The target is a nucleotidyltransferase family protein from Chloroflexota, possibly just one domain of it: MAYNDIRAAQIEWSAESILDFLRQNRDTLRNMGVKKIGLFGSYVRGEQHSNSDIDLLFSMENMTFVRWMDVWNFLEDHFGSPVDLVPEQDLRIELRPLVLPEVRYVEGL

The starting binder is a nanobody: QVQLQESGGGLVQPGGSLRLSCAASGSILSISFMGWYRQPPGKQREWVATIFKGGFTMYADSVKGRFAISRDNAKNTVYLQMNDLKPEDTAVYYCNAYRHRSESWGQGTQVTVSS

Residues are numbered sequentially along each chain, not by an antibody scheme. The site centers on a hydrophobic, helical stretch of the target bearing F65, W68, M69 and W72. The nanobody covers it with F33 from CDR1, W47 from the framework, T50, F52 and M58 from CDR2, and Y98 from CDR3. At the edges, CDR2 reaches the target's D84, P87 and D90, and CDR3 reaches its E76 and P82.

Every structure and outcome here is a computed prediction, not a measurement. Each candidate is built on the baseline, the best design so far, and compared with it.

## Candidate 1: Y98D and H100F

With Y98D and H100F, the nanobody is predicted to bind better. Binder D98 keeps the target's W72 but gives up M69. Where histidine met only the target's P82, F100 lies against E76, G80, S81 and P82, suggesting that a nonpolar ring suits this shallow-sided stretch of small residues. Binder R99 also gains a salt bridge to target D53. Both replacements enter the baseline.

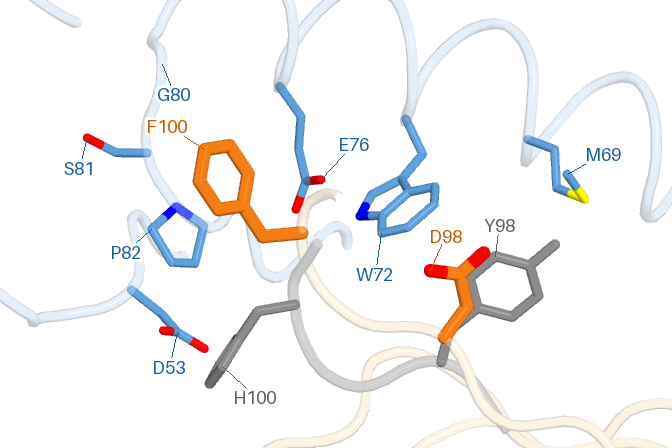
H100F and Y98D near target M69, W72, E76 and P82, with old side chains gray, new ones orange and target residues blue. Only one of the repeated predictions is pictured each time, with dashes for its possible hydrogen bonds; the text follows the consensus of the predictions, so the two can differ.

## Candidate 2: G54R and G55F

Against the baseline, G54R with G55F is expected to bind about equally well. Both CDR2 glycines had backbone hydrogen bonds to target D90. In a shifted pose, the new residues bond to target R92, and F55 meets F40, D84, V86 and L95. Binder F52 loses F65, P87 and D90, so gains and losses may cancel. The baseline stays.

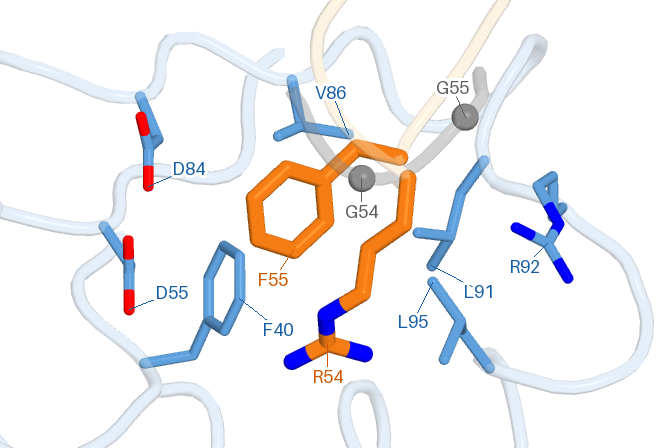
G55F and G54R near target F40, V86, R92 and L95, with the old binder laid onto the new pose.

## Candidate 3: G55K and M58L

The modelled complex bearing G55K and M58L is likely far looser than the baseline's. Binder K55 trades a backbone bond to target D90 for a salt bridge to target D55. The pose moves, L58 loses methionine's hold on target M63, T64 and F65, and binder F33 and F52 also leave F65. The new charge pair seems poor compensation for that hydrophobic contact.

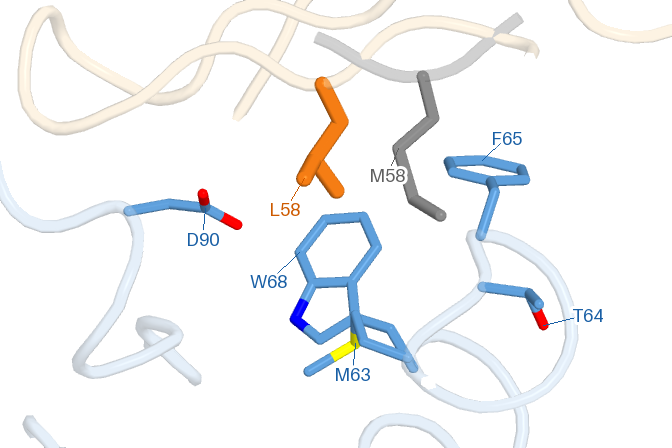
M58L with target M63, T64, F65 and D90.

## Candidate 4: F52M and R101H

Predicted binding strength for F52M with R101H is much lower. Binder F52 spanned the target's F65, W68, P87 and D90, while methionine keeps only W68, and the CDR2 glycines lose their bonds to D90. H101 engages target N73, E76 and D77 more closely than arginine did, which makes the missing ring the likelier problem.

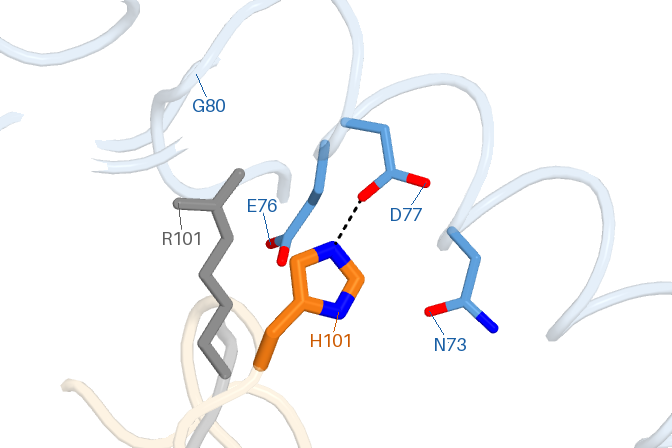
R101H with target N73, E76 and D77.

## Candidate 5: S32F and F56W

For the variant with S32F and F56W, the computed interface is far weaker. In CDR1, F32 extends serine's contact with target W72 to E76 and P82. In CDR2, W56 trades target M63, Q89 and a backbone bond for W68 and P87, while binder F52 loses P87 and D90. These exchanges don't explain so large a drop.

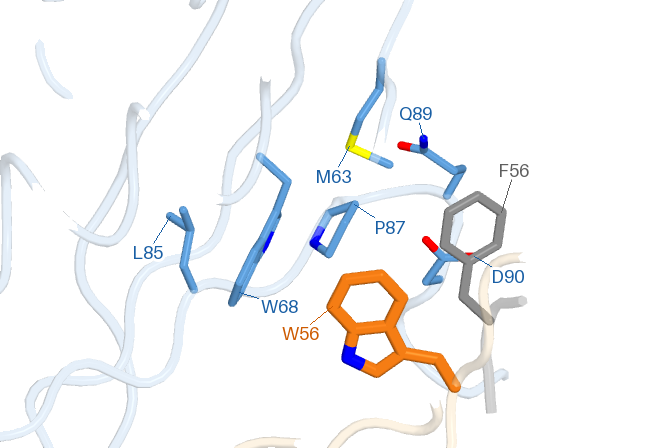
F56W with target M63, W68, P87 and D90.

## Candidate 6: R99Y and F100L

Compared with the baseline, R99Y with F100L is predicted to bind much worse. Binder R99 paired with target D53, and F100 covered E76 and G80 through P82. Neither new residue holds a lasting contact, and binder D98 leaves target W72. CDR3 appears to lose its grip without the charge and the ring.

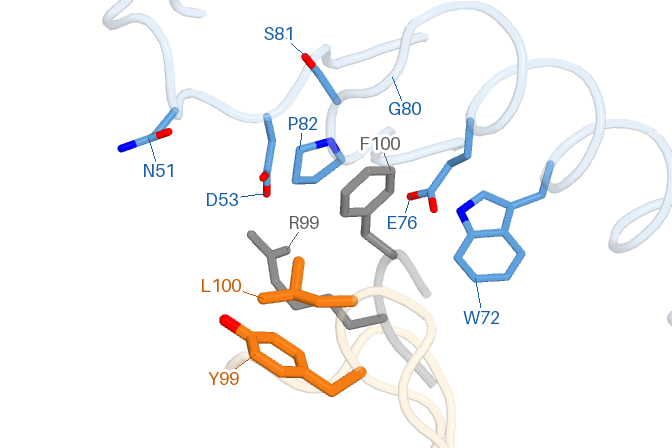
F100L and R99Y near target D53, E76 and P82.

## Candidate 7: F33I and F52Y

With F33I and F52Y, the predicted complex is likely far looser. Binder I33 keeps target M69 and W72 but loses F65 and W68. Y52 leaves that same pair for W72 and a hydrogen bond to D84, and the CDR2 glycines let go of target D90. Pulling both residues off the aromatic patch probably outweighs the new bond.

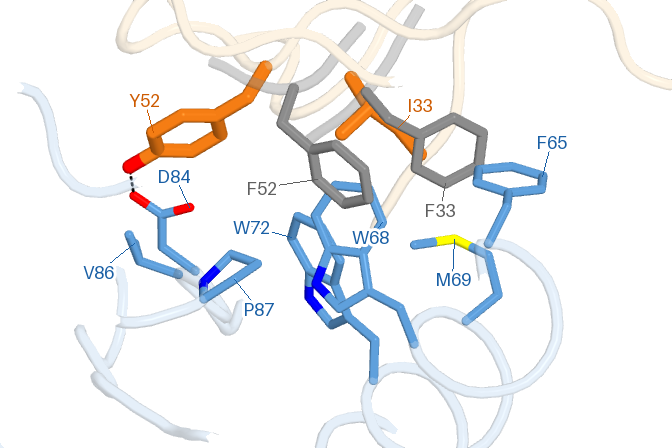
F52Y and F33I near target F65, W68, W72 and D84.

## Candidate 8: T50V, F56W and D98R

Computed binding strength for T50V, F56W and D98R together is higher. Binder V50 meets target F65 as threonine did, with a methyl replacing the hydroxyl. W56 gives up Q89 and a backbone bond but adds the target's W68 and P87. R98 keeps target W72 and hydrogen-bonds to N73, and its positive charge may suit the acidic neighborhood.

Credit can't be divided, though W56's presence here casts suspicion on S32F in candidate 5. All three replacements are carried forward.

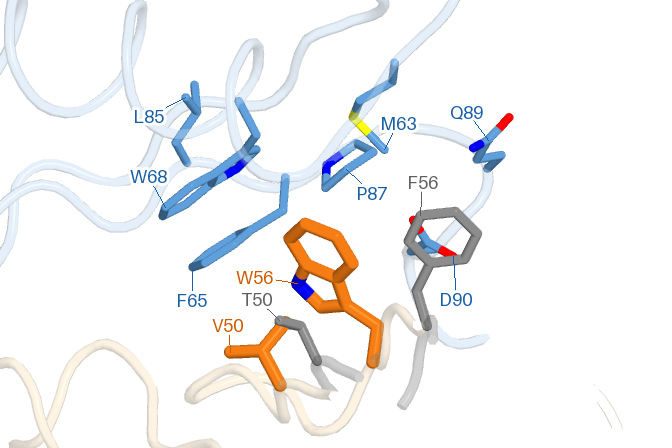
F56W and T50V near target M63, F65, W68 and P87.

## Candidate 9: F33W and F100Y

With F33W and F100Y, the interface is modelled as far weaker. Binder W33 retains target F65, W68 and M69 but loses W72. Y100 hydrogen-bonds to the backbone of target G80 but loses P82. Both sites may be sensitive to ring shape, though these modest changes hardly account for the size of the fall.

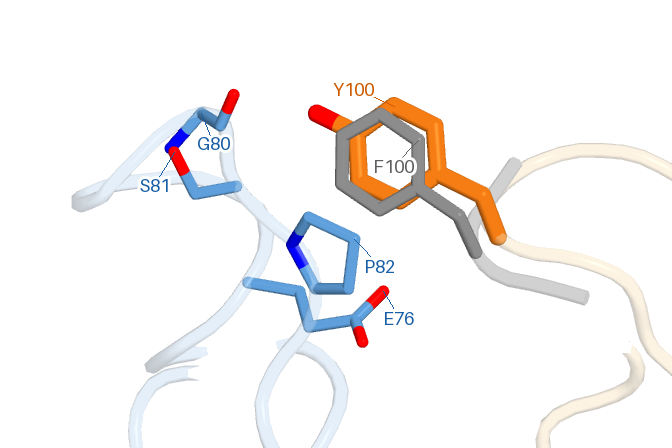
F100Y with target E76, G80, S81 and P82.

## Candidate 10: F33L, W56R and R98K

Relative to the baseline, F33L with W56R and R98K is expected to bind far worse. Binder L33 loses target M69, which K98 picks up while dropping the bond to N73. R56 forms a salt bridge with target D90 but abandons M63 and W68. Removing two rings from a hydrophobic interface plausibly costs more than that bridge returns.

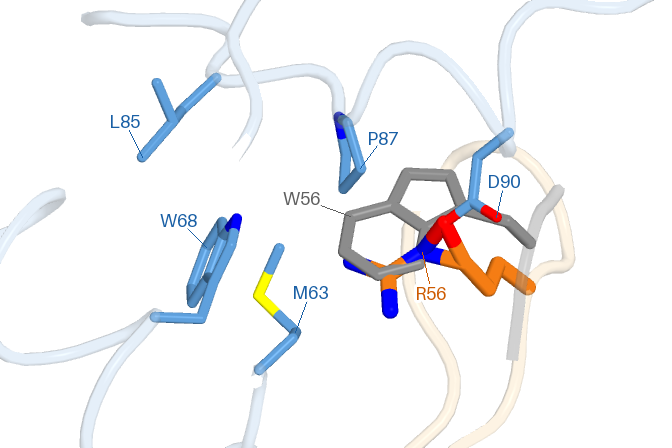
W56R with target M63, W68, P87 and D90.

## Candidate 11: F33Y, M58P and R101K

The computed complex carrying F33Y, M58P and R101K is likely much looser. Binder Y33 preserves phenylalanine's contacts, and K101 forms a salt bridge with target D77, which arginine only brushed. P58 keeps target F65 but loses T64. Proline restricts the backbone and cannot donate a hydrogen bond, making it a suspect, but the contacts don't settle this.

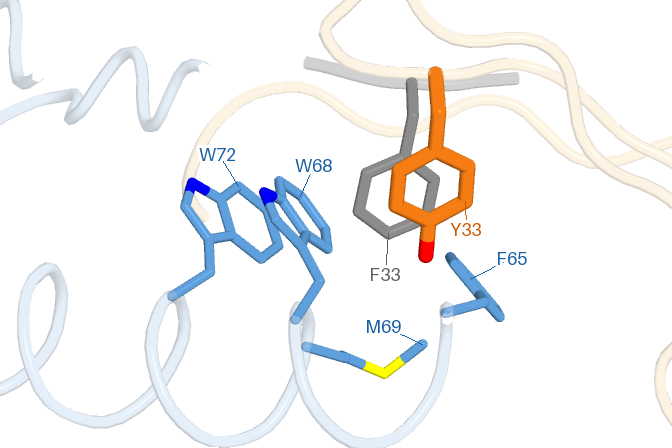
F33Y with target F65, W68, M69 and W72.

## Candidate 12: S32I and G54A

Predicted binding strength for S32I with G54A is lower. Binder I32 rests against target W72 just as serine did. A54 only grazes target D84, V86 and R92, where glycine grazed R92. The contacts offer no clear reason for the decline.

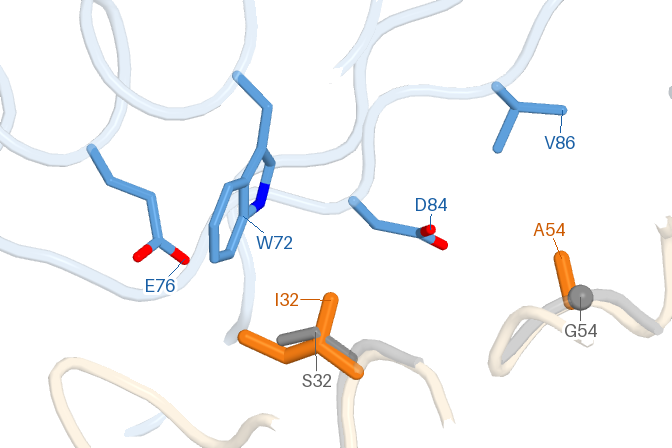
S32I and G54A near target W72, D84 and V86.

## Candidate 13: S32G, G54K and F100M

For S32G, G54K and F100M combined, the modelled interface is weaker. Binder K54 gains salt bridges to target D55 and D84, and binder R101 gains one to D77. But G32 loses target W72, and M100 keeps only S81 from phenylalanine's footprint. Again, added charge pairs seem unable to replace close packing.

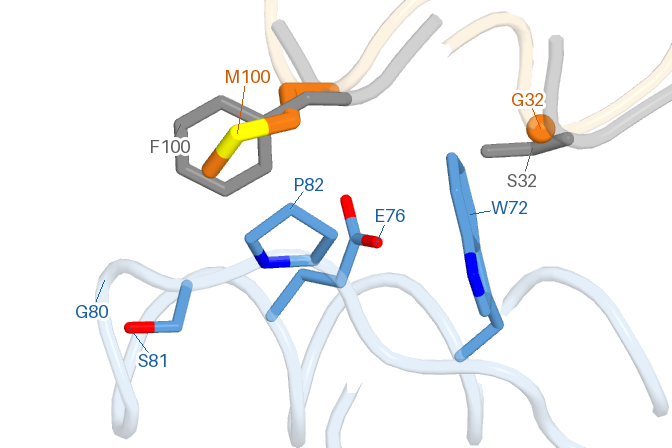
F100M and S32G near target W72, S81 and P82.

## Candidate 14: F33I and V50I

Against the baseline, F33I with V50I is predicted to bind worse. Binder I50 still meets target F65, while I33 loses M69. Binder R98 moves onto M69, giving up target W72 and its bond to N73. A branched side chain at 33 may fit this aromatic surface less well than a flat ring.

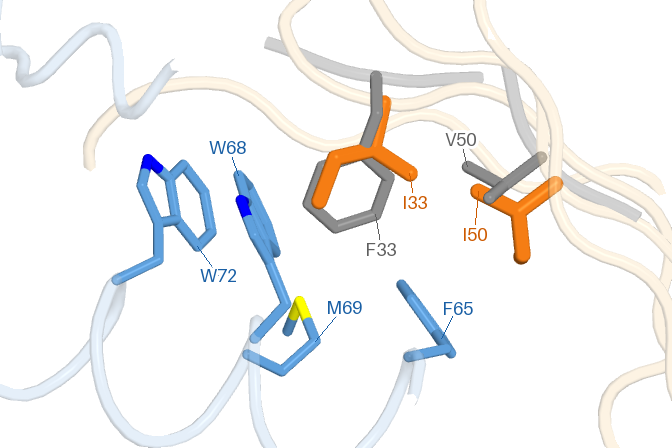
F33I and V50I near target F65, W68, M69 and W72.

## Candidate 15: F33Y and G54L

With F33Y and G54L, the predicted complex is likely tighter. Binder Y33 keeps a ring against target F65, W68 and W72, though it too loses M69. L54 lightly brushes the target's F40, D84, V86, R92 and L95, and binder W56 gains V86.

Leucine may be sheltering that partly hydrophobic patch, but neither replacement is isolated. Y33 evidently need not be harmful, which points to its companions in candidate 11. Both replacements join the baseline.

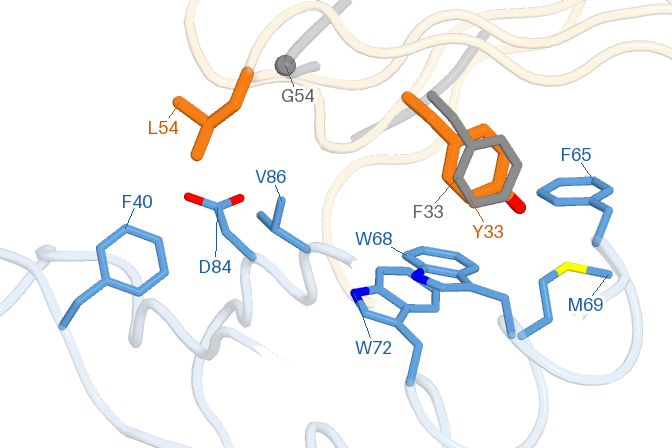
F33Y and G54L near target F40, F65, W68, W72 and V86.

## Candidate 16: R98F and F100H

Expected binding strength for R98F with F100H is much lower. Binder F98 still meets target W72 but cannot hydrogen-bond to N73. H100 bonds to target E76 yet loses G80 and P82. The pair probably puts the wrong chemistry at each spot, removing a polar partner from one and a nonpolar ring from the other.

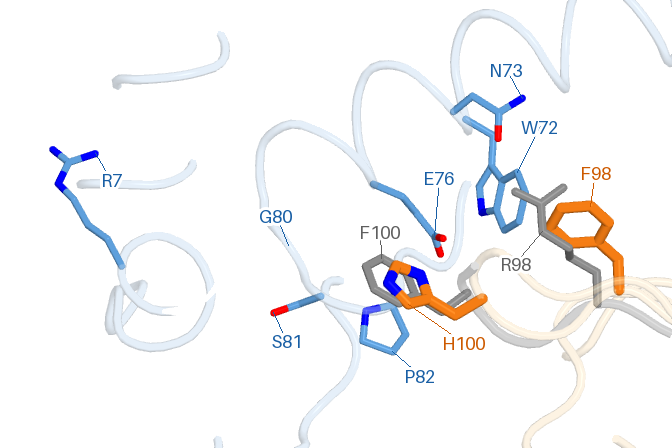
F100H and R98F near target W72, N73, E76 and P82.

## Candidate 17: V50T and F100L

With V50T and F100L, the computed interface is weaker. Binder T50 maintains valine's contact with target F65, whereas L100 keeps only P82, losing E76, G80 and S81. That shrunken footprint is the likelier cause and suggests hydrophobicity alone isn't enough at 100.

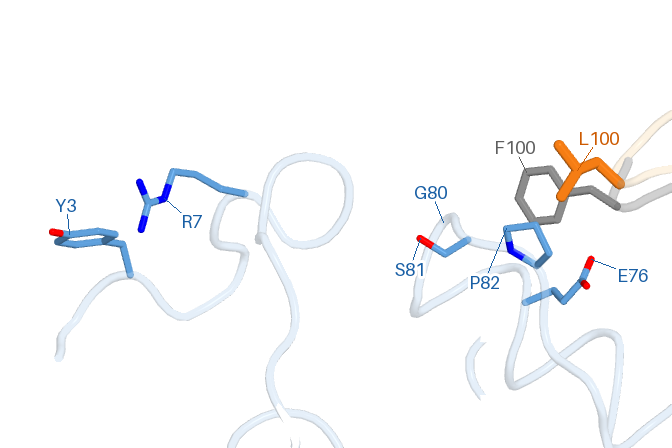
F100L with target E76, G80, S81 and P82.

## Candidate 18: Y33R and F100E

Compared with the baseline, Y33R with F100E is predicted to bind far worse. The complex can't be placed reliably, so its new contacts are unknown. In the old pose, the binder's arginine would face a hydrophobic patch and its glutamate would lie near the like-charged target E76, both plausible penalties.

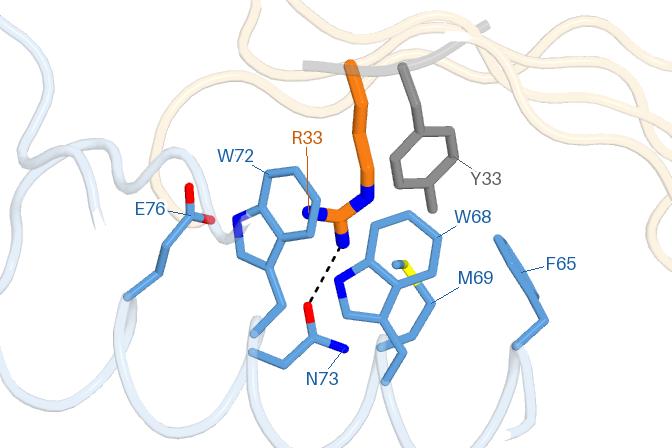
Y33R with target F65, W68, M69 and W72.

## Candidate 19: S32I and F100W

The modelled complex bearing S32I and F100W is likely far looser. Both new residues keep their predecessors' partners, target W72 for I32 and E76 and G80 through P82 for W100. Binder R98 loses its bond to target N73. Extra bulk may disturb the neighboring loops, but the contacts explain little of the drop.

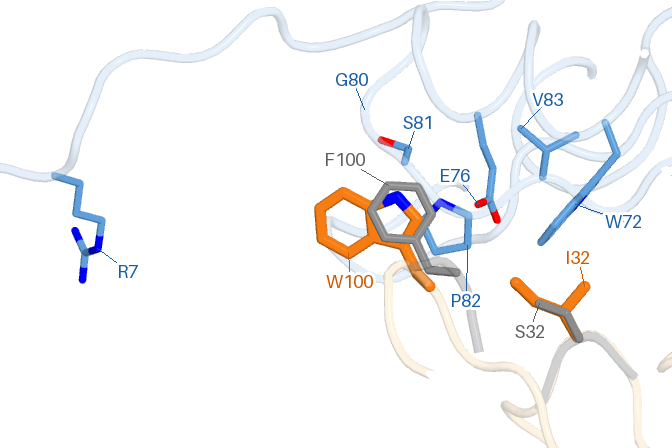
F100W and S32I near target W72, E76 and P82.

## What this target wants

The best design overall is candidate 15: QVQLQESGGGLVQPGGSLRLSCAASGSILSISYMGWYRQPPGKQREWVAVIFKLGWTMYADSVKGRFAISRDNAKNTVYLQMNDLKPEDTAVYYCNARRFRSESWGQGTQVTVSS

It carries F33Y, T50V, G54L, F56W, Y98R and H100F. It is predicted to bind far better than the start, with a confidently modelled interface.

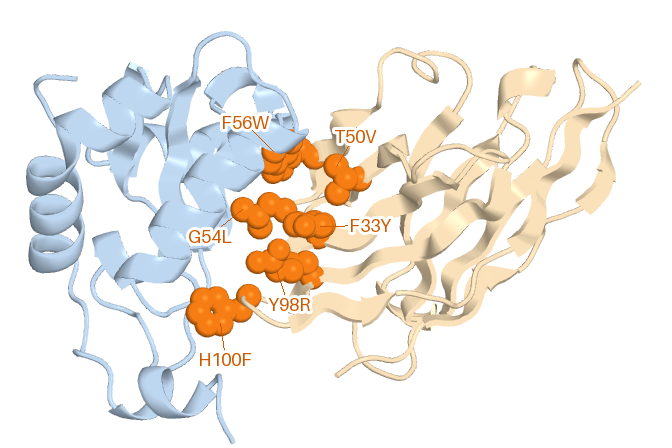
The whole final complex, with the target pale blue, the binder pale orange and side chains that differ from the start as orange spheres.

Because replacements always came in groups, these preferences are inferences. The predictions favor a hydrophobic core over the target's F65, W68 and W72: phenylalanine or tyrosine at binder position 33, phenylalanine at 52, and support from W47, V50 and M58. Tryptophan at 56 extends that cover to target V86 and P87, with leucine accommodated nearby at 54.

In CDR3, they favor phenylalanine at 100, against target E76 and G80 through P82; every candidate that replaced it fared worse. Serine at 32 also held up against each alternative. Positive charges suit the rim, where binder R98 bonds to target N73, R101 pairs with target D77, and K53 pairs with target D53.

The predictions argue against aliphatic or charged side chains at 33 and 100, tryptophan at either, and disturbing F52 or M58. Above all, they discourage giving up hydrophobic contact to gain a salt bridge or hydrogen bond.